A tryptophan sits beside a proline in a surface loop of our target, a phosphoribosyltransferase from a Desulfurococcaceae archaeon. The pair offers two rings for a binder to lean against, and the starting design, a helical minibinder of 75 residues, reaches both. Every structure and binding effect described here comes from computation, and none is an experimental finding.

The target: MSASKEILYVSWSEIHRALGMLASKVLLHGKPDVLVIIAKGGLVPGRILADFINIEDIGFIEVKFYKSIGVRGEKPYMKSASLPPLTDKNVLVVDDVVDSGRTMQLVVEYLSGYKVKSTRTLTIYVKPWSSYIPDYYYAQTTKWIIFPWEVCEAMREGVAEKDMFRELSSYCEV

The starting binder: NEDKEEFKKFLSENFLDLSEVYDWYESLSDEEKEEYEADFFDRYSKPQFEPYKELLERIKNGEGGLSLDELFKLA

Predicted complex (target, then binder):
């Protein structure tokens, strides 16, 4: 699975276009009352989507993963949540990509503890191996995705070619 | 057959590139394919997949003569 994988470089214009298409799909089901952004990946998509659908009530959730001594694999936990009132609200949850599905599953389960009217989920990309498929997505891909807002992360991970981001890489904290 | 063509349409509407998804599926071990297939129908049971509900039910129930594995081999 982690062997020689192709990389999908996504431009700002493609992101903007994809979220416009997603916004039109969301609005077909009715404008949501609250947008819940999963940080950090959902911050830029959520901001753009909020503009398209003209939504003002925004919540934030941050999920982290950790490993326990003697336990293989990572476990997600809710690092923080800042949420407006959710009772009887139609909630739309936003992230950039669903890979394993564990983050989205945790967030949806967390929100089910509130008396929401509905919860729907949105990402730009989904991996086909994900245990969770969002209600809205632009496309599924097997590629390693490099979003335009994560140049420095891609450089630090060694997955981005130096020439692709030459000027920008000089600004990155090592 | 008609199920093959409908399944290709399902994939083309949900994946960025058909050759990518076919290559990925072919790279899975038998055990990995079995695990993926076990969850497949729950994954695609959401309202946005309503146009394909009858196709997916036929595949799930073994109707139509082709398994999910056989349908993915359309590459």

That pair is the target's P128 and W129, and the binder meets it with W24. From there the site runs past the target's I133, D135 and Y137 to Q140, whose backbone hydrogen-bonds with the backbone of binder residues 14 and 16, and ends at K143. Each mutant is built on the working design, the best so far, and compared with it. All replacements are in the binder.

## Mutant 1: F49W

Adding F49W to the binder should make binding much weaker, according to the model. F49 lies in a loop and rests against the target's I133. Tryptophan is also aromatic, but its double ring may be too large for this spot. The mutant finds no reliable pose on the target, so that remains an inference. F49 stays.

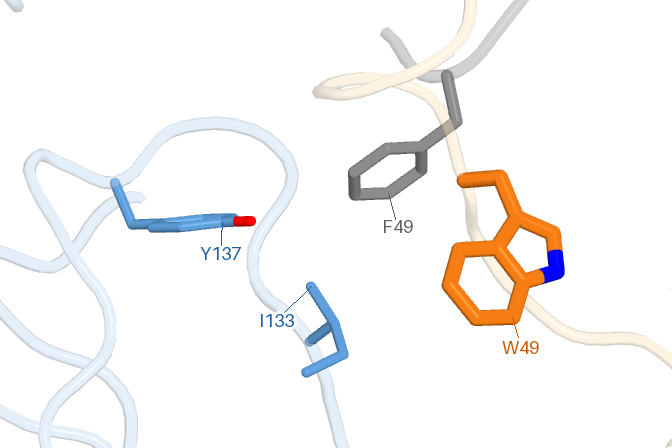
F49W laid onto the earlier pose near the target's I133 and Y137, with the old side chain gray, the new one orange and target residues blue. Only one of the repeated predictions is pictured each time, with dashes for its possible hydrogen bonds; the discussion ignores those that don't recur across predictions.

## Mutant 2: E20K, K46H and Q48R

All told, the E20K, K46H and Q48R mutant is predicted to bind far more weakly. The binder's E20, in helix 2, hydrogen-bonds with the target's T141 and T142 and lies against K143, where a lysine would bring like charges together. Histidine at loop position 46 is unlikely to preserve the salt bridge to the target's D135, while the binder's Q48 only grazes the surface. With three changes and no dependable pose, the blame cannot be assigned.

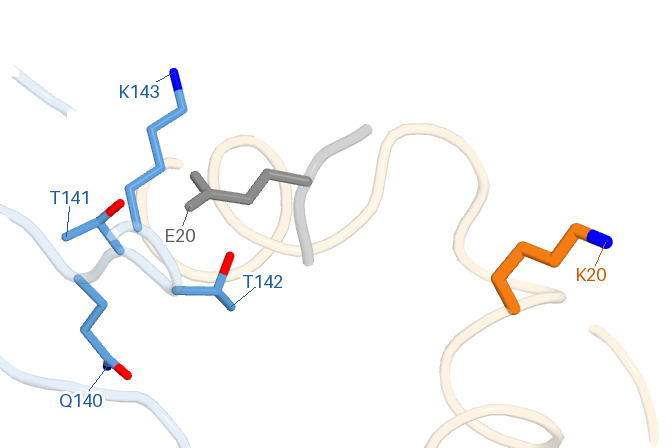
E20K overlaid on the earlier pose, beside target residues Q140 to K143.

## Mutant 3: L16V, Y36W and K46R

Predicted binding after L16V, Y36W and K46R is much weaker. The binder's L16 reaches from a loop to the target's L8, A139 and T141, and valine may fall short. Y36, in helix 3, just brushes the target's P128. Arginine keeps the charge of the binder's K46 but has a broader tip. Each change looks conservative, yet together they leave no convincing complex, and all are dropped.

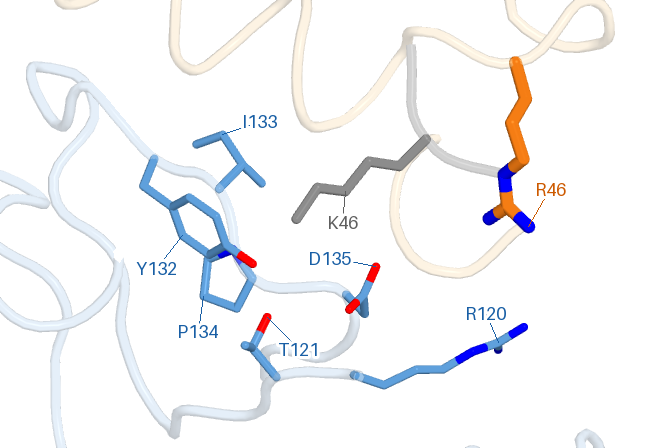
K46R overlaid on the earlier pose, with nearby target residues including Y132, I133 and D135.

## Mutant 4: K46Y

The K46Y mutant is expected to lose a great deal of affinity. The binder's lysine lies along the target's D135, forms a salt bridge with it and donates a hydrogen bond to the backbone of I133. Tyrosine can donate a hydrogen bond too, but it is neutral and much stiffer. The model cannot place this mutant with confidence, which suggests that the lysine's charge, shape or both matter.

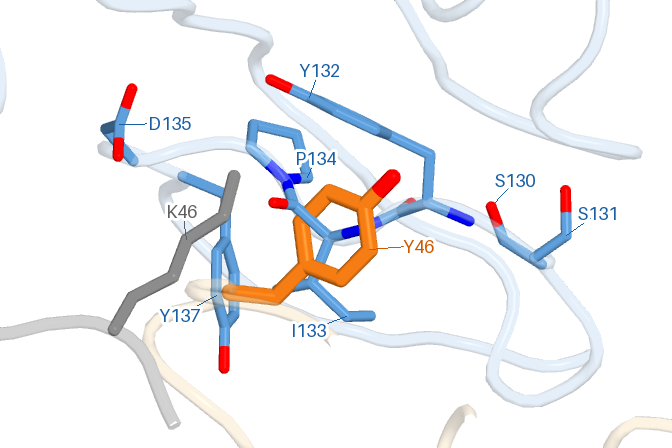
K46Y overlaid on the earlier pose, near the target's S130 to D135 and Y137.

## Mutant 5: L16F

Introducing L16F should, by prediction, weaken binding sharply, and no reliable pose emerges. The binder's L16 does two jobs: its side chain fits against the target's L8, A139 and T141, and its backbone pairs with Q140. A wide, flat ring may crowd that patch and disturb the pairing as well. Leucine stays.

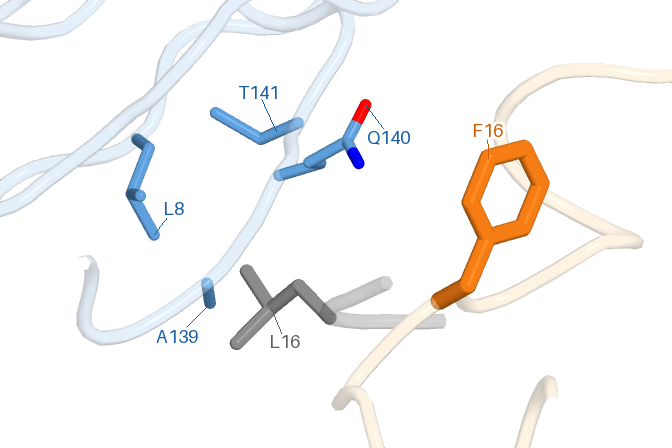
L16F overlaid on the earlier pose, among the target's L8, A139, Q140 and T141.

## Mutant 6: N14Q

Overall, the N14Q mutant binds more strongly in the model. This helix 1 residue keeps its hydrogen bond to the target's Y137 and its backbone pairing with Q140. It no longer packs against Y137, and the binder's L16 loses touch with the target's T141. The extra methylene may let the amide bond more comfortably, though the contacts alone do not explain the gain. N14Q joins the working design.

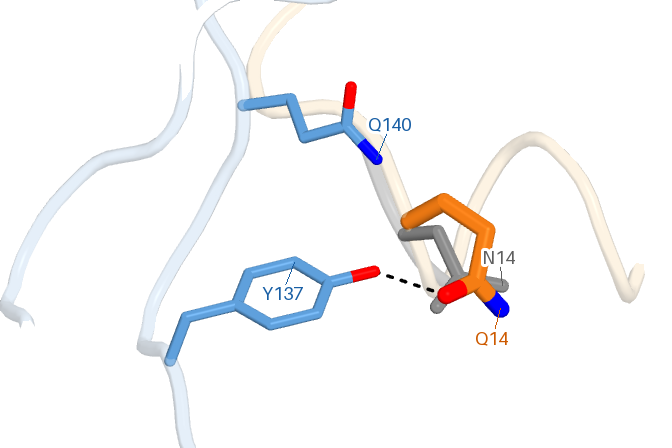
N14Q with the target's Y137 and Q140.

## Mutant 7: Q48S

Binding after Q48S is computed to be far weaker. In the working design, the binder's loop residue Q48 now lies against the target's D135 and hydrogen-bonds to the backbone of P134 and D135. Serine is polar but probably too short to span that distance, and the mutant has no trustworthy pose. Q48 is kept.

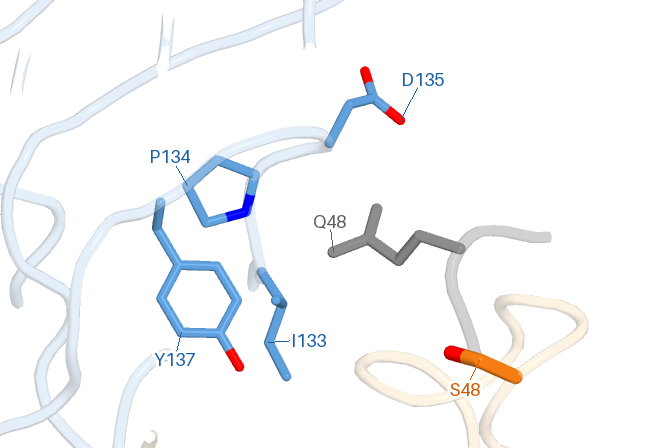
Q48S overlaid on the earlier pose, near the target's I133, P134, D135 and Y137.

## Mutant 8: Q14Y and R43F

The Q14Y and R43F mutant is predicted to lose much of its affinity. One replacement removes the amide that bonds to the target's Y137. The other removes a helix 3 arginine that touches the target's I133 and hydrogen-bonds to the backbone of S130. Both put rigid rings where flexible chains sit, and either might fit poorly. No dependable complex results, and neither is kept.

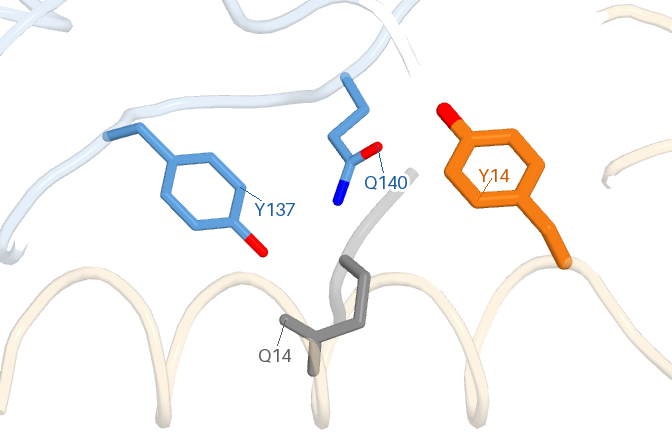
Q14Y overlaid on the earlier pose, beside the target's Y137 and Q140.

## Mutant 9: S67T

Adding S67T should tighten binding, the model says. Neither serine nor threonine makes lasting contact with the target from this loop position. Elsewhere, the binder's F49 gains contact with the target's Y137, while its R43 loses the hydrogen bond to the S130 backbone. Any benefit is presumably indirect, perhaps a small shift in how the binder sits. S67T carries forward.

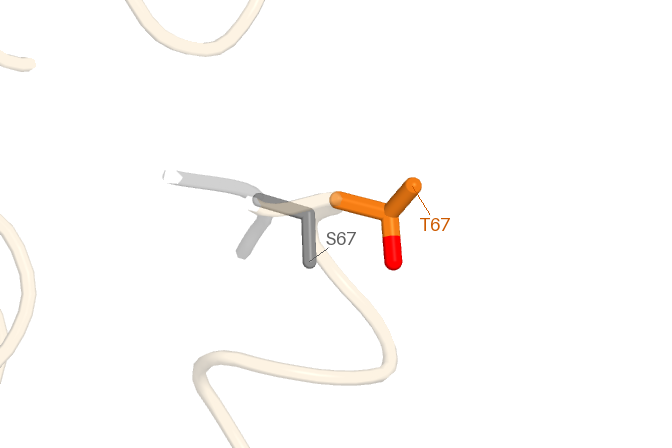
S67T, with no target residue near enough to be drawn.

## Mutant 10: F15T, E20S and Y44L

Taken together, F15T, E20S and Y44L give far weaker predicted binding, with no credible pose. Threonine removes the loop ring that lies against the target's P128 and Q140. Serine shortens the side chain that reaches T141 to K143, and leucine in helix 3 cannot make tyrosine's hydrogen bond to Q140. Any of these could account for the loss, so the working design is unchanged.

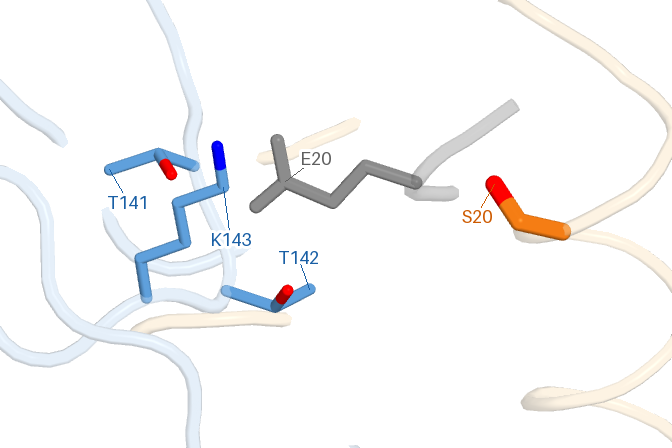
E20S overlaid on the earlier pose, next to the target's T141, T142 and K143.

## Mutant 11: V21F and F72L

Modelled binding after V21F and F72L is stronger. The binder's V21, in helix 2, makes no consistent contact, whereas phenylalanine reaches the target's P128, joining the binder's F15 and W24 there. Aromatic faces tend to pair well with proline rings. Position 72, in helix 5, has no steady contact before or after. The new ring is a plausible explanation, but the two replacements are not tested apart. Both are kept.

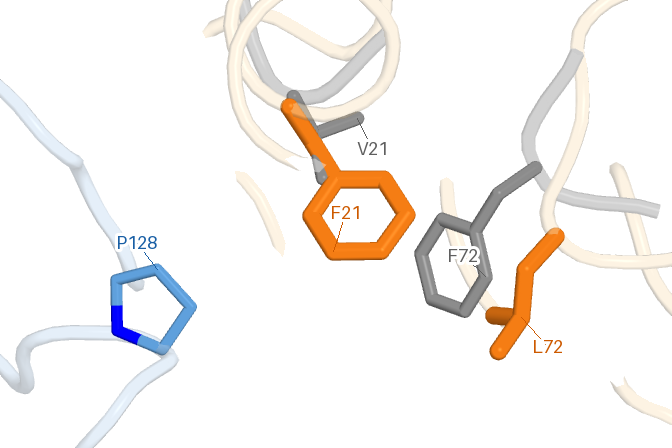
V21F and F72L, with the target's P128.

## Mutant 12: E20D, D39N and R43L

The E20D, D39N and R43L mutant is expected to gain affinity. The binder's E20 bonds to the target's T141 and T142 but also sits close to the like charge of its E6. The shorter aspartate gives up those bonds, avoids E6 and forms a salt bridge with K143. Leucine at 43 spreads across the target's S131, Y132 and I133, where arginine touches only I133. Position 39, in helix 3, holds no lasting contact either way. Better charge placement and broader packing may both help, and all three enter the working design.

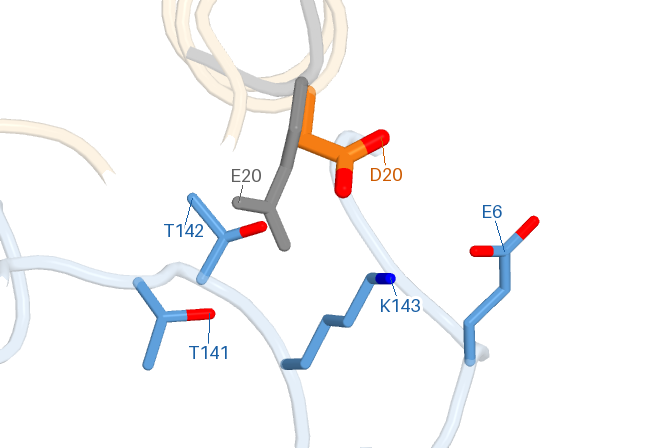
E20D with the target's E6, T141, T142 and K143.

## Mutant 13: F21Q, E26L and L43V

Adding F21Q, E26L and L43V should make predicted binding much weaker. Glutamine takes a ring away from the target's P128, and valine shortens the side chain covering S131 to I133. The binder's E26, in helix 2, has no regular target contact. Lost nonpolar packing is a reasonable guess, but there is no reliable pose to check it against. None is kept.

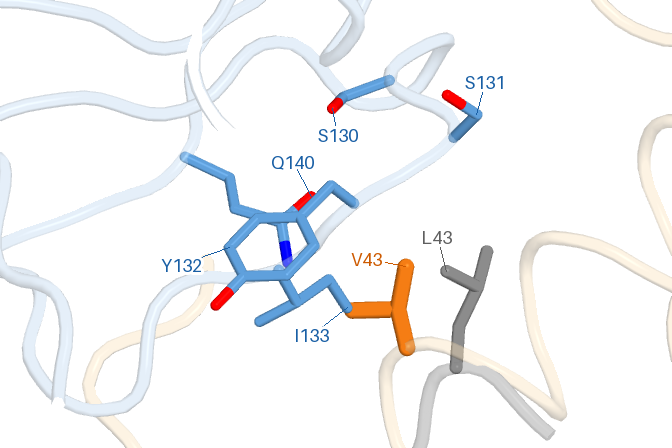
L43V overlaid on the earlier pose, near the target's S130 to I133 and Q140.

## Mutant 14: F15W

All told, the F15W mutant binds far more weakly in the model. Tryptophan keeps phenylalanine's contacts with the target's P128 and Q140 and adds T141 and T142, while the binder's Q48 picks up the target's Y137. However, the binder's F21 loses its contact with P128. The larger ring may crowd its neighbour aside, so touching more of the target need not mean fitting it better. F15 stays.

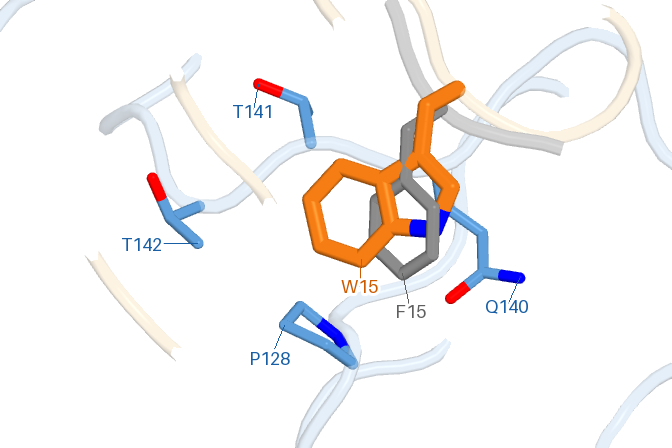
F15W with the target's P128, Q140, T141 and T142.

## Mutant 15: Q14R, K46F and Q48Y

Binding after Q14R, K46F and Q48Y is predicted to be much weaker, and the model settles on no pose. Arginine replaces the amide facing the target's Y137. Phenylalanine cannot make the lysine's bonds to the target's D135, the I133 backbone and now Y132, and tyrosine displaces the amide that holds the backbone of P134 and D135. The result echoes K46Y, though all three may contribute. They are discarded.

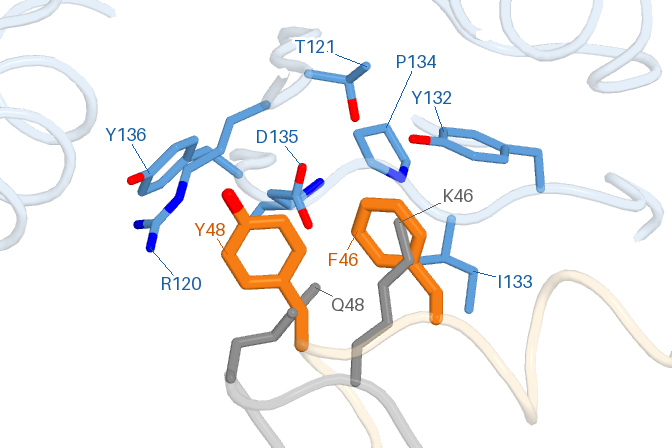
Q48Y and K46F overlaid on the earlier pose, near target residues including Y132 to Y136.

## Mutant 16: Q48H

The Q48H mutant is computed to lose substantial affinity. Histidine still lies against the target's D135 and bonds to its backbone, but the hydrogen bond to the P134 backbone disappears. Together with Q48S, this suggests that glutamine has the reach and flexibility to serve both backbone sites. Q48 stays.

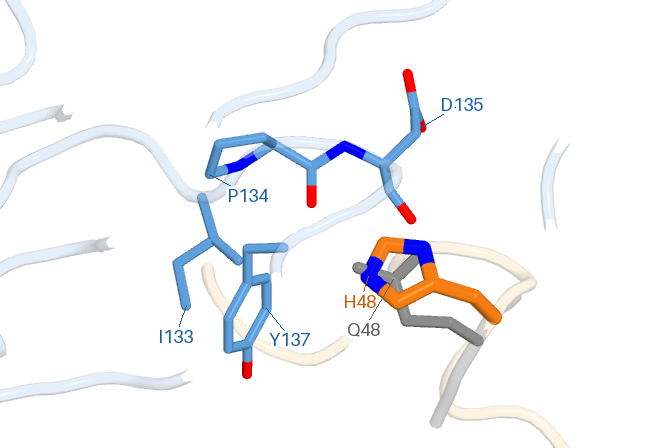
Q48H with the target's I133, P134, D135 and Y137.

## What this target wants

The best design is mutant 12, which carries N14Q, E20D, V21F, D39N, R43L, S67T and F72L. It has a confidently modelled interface and is predicted to bind far better than the start.

Its sequence: NEDKEEFKKFLSEQFLDLSDFYDWYESLSDEEKEEYEANFFDLYSKPQFEPYKELLERIKNGEGGLTLDELLKLA

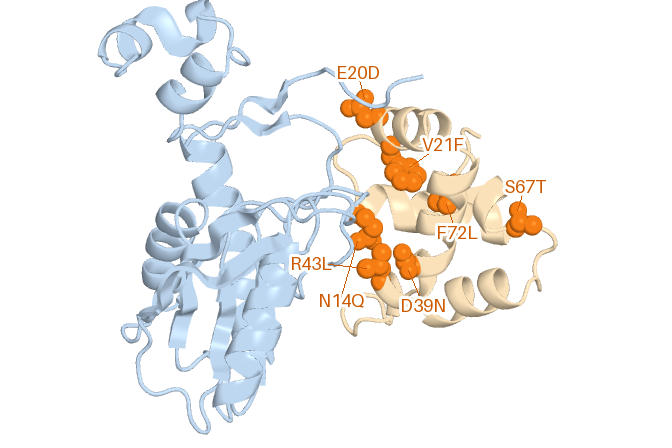
The final complex, with the target pale blue, the binder pale orange and the side chains that differ from the start as orange spheres.

The predictions favor a binder that surrounds the target's P128 with aromatic rings, here F15, F21 and W24, the last also touching W129 and T142. They favor a second nonpolar cluster on the target's I133, built from the binder's L43, Y44 and F49, and a leucine at 16 against the target's L8 and A139. Between these patches, the target's Q140 pairs with the binder's backbone at 14 and 16 and hydrogen-bonds with its Y44.

The polar positions seem to need the proper reach as well as the proper chemistry: glutamine at 14 for the target's Y137, lysine at 46 for D135, and glutamine at 48 for the backbone of P134 and D135. Aspartate at 20 meets the target's K143 while keeping clear of E6, although it, F21 and L43 each arrive alongside other replacements.

The predictions argue against enlarging side chains that already fit, as at binder positions 15, 16 and 49, against trading the lysine at 46 for an aromatic ring, and against swapping the glutamine at 48 for something shorter or stiffer.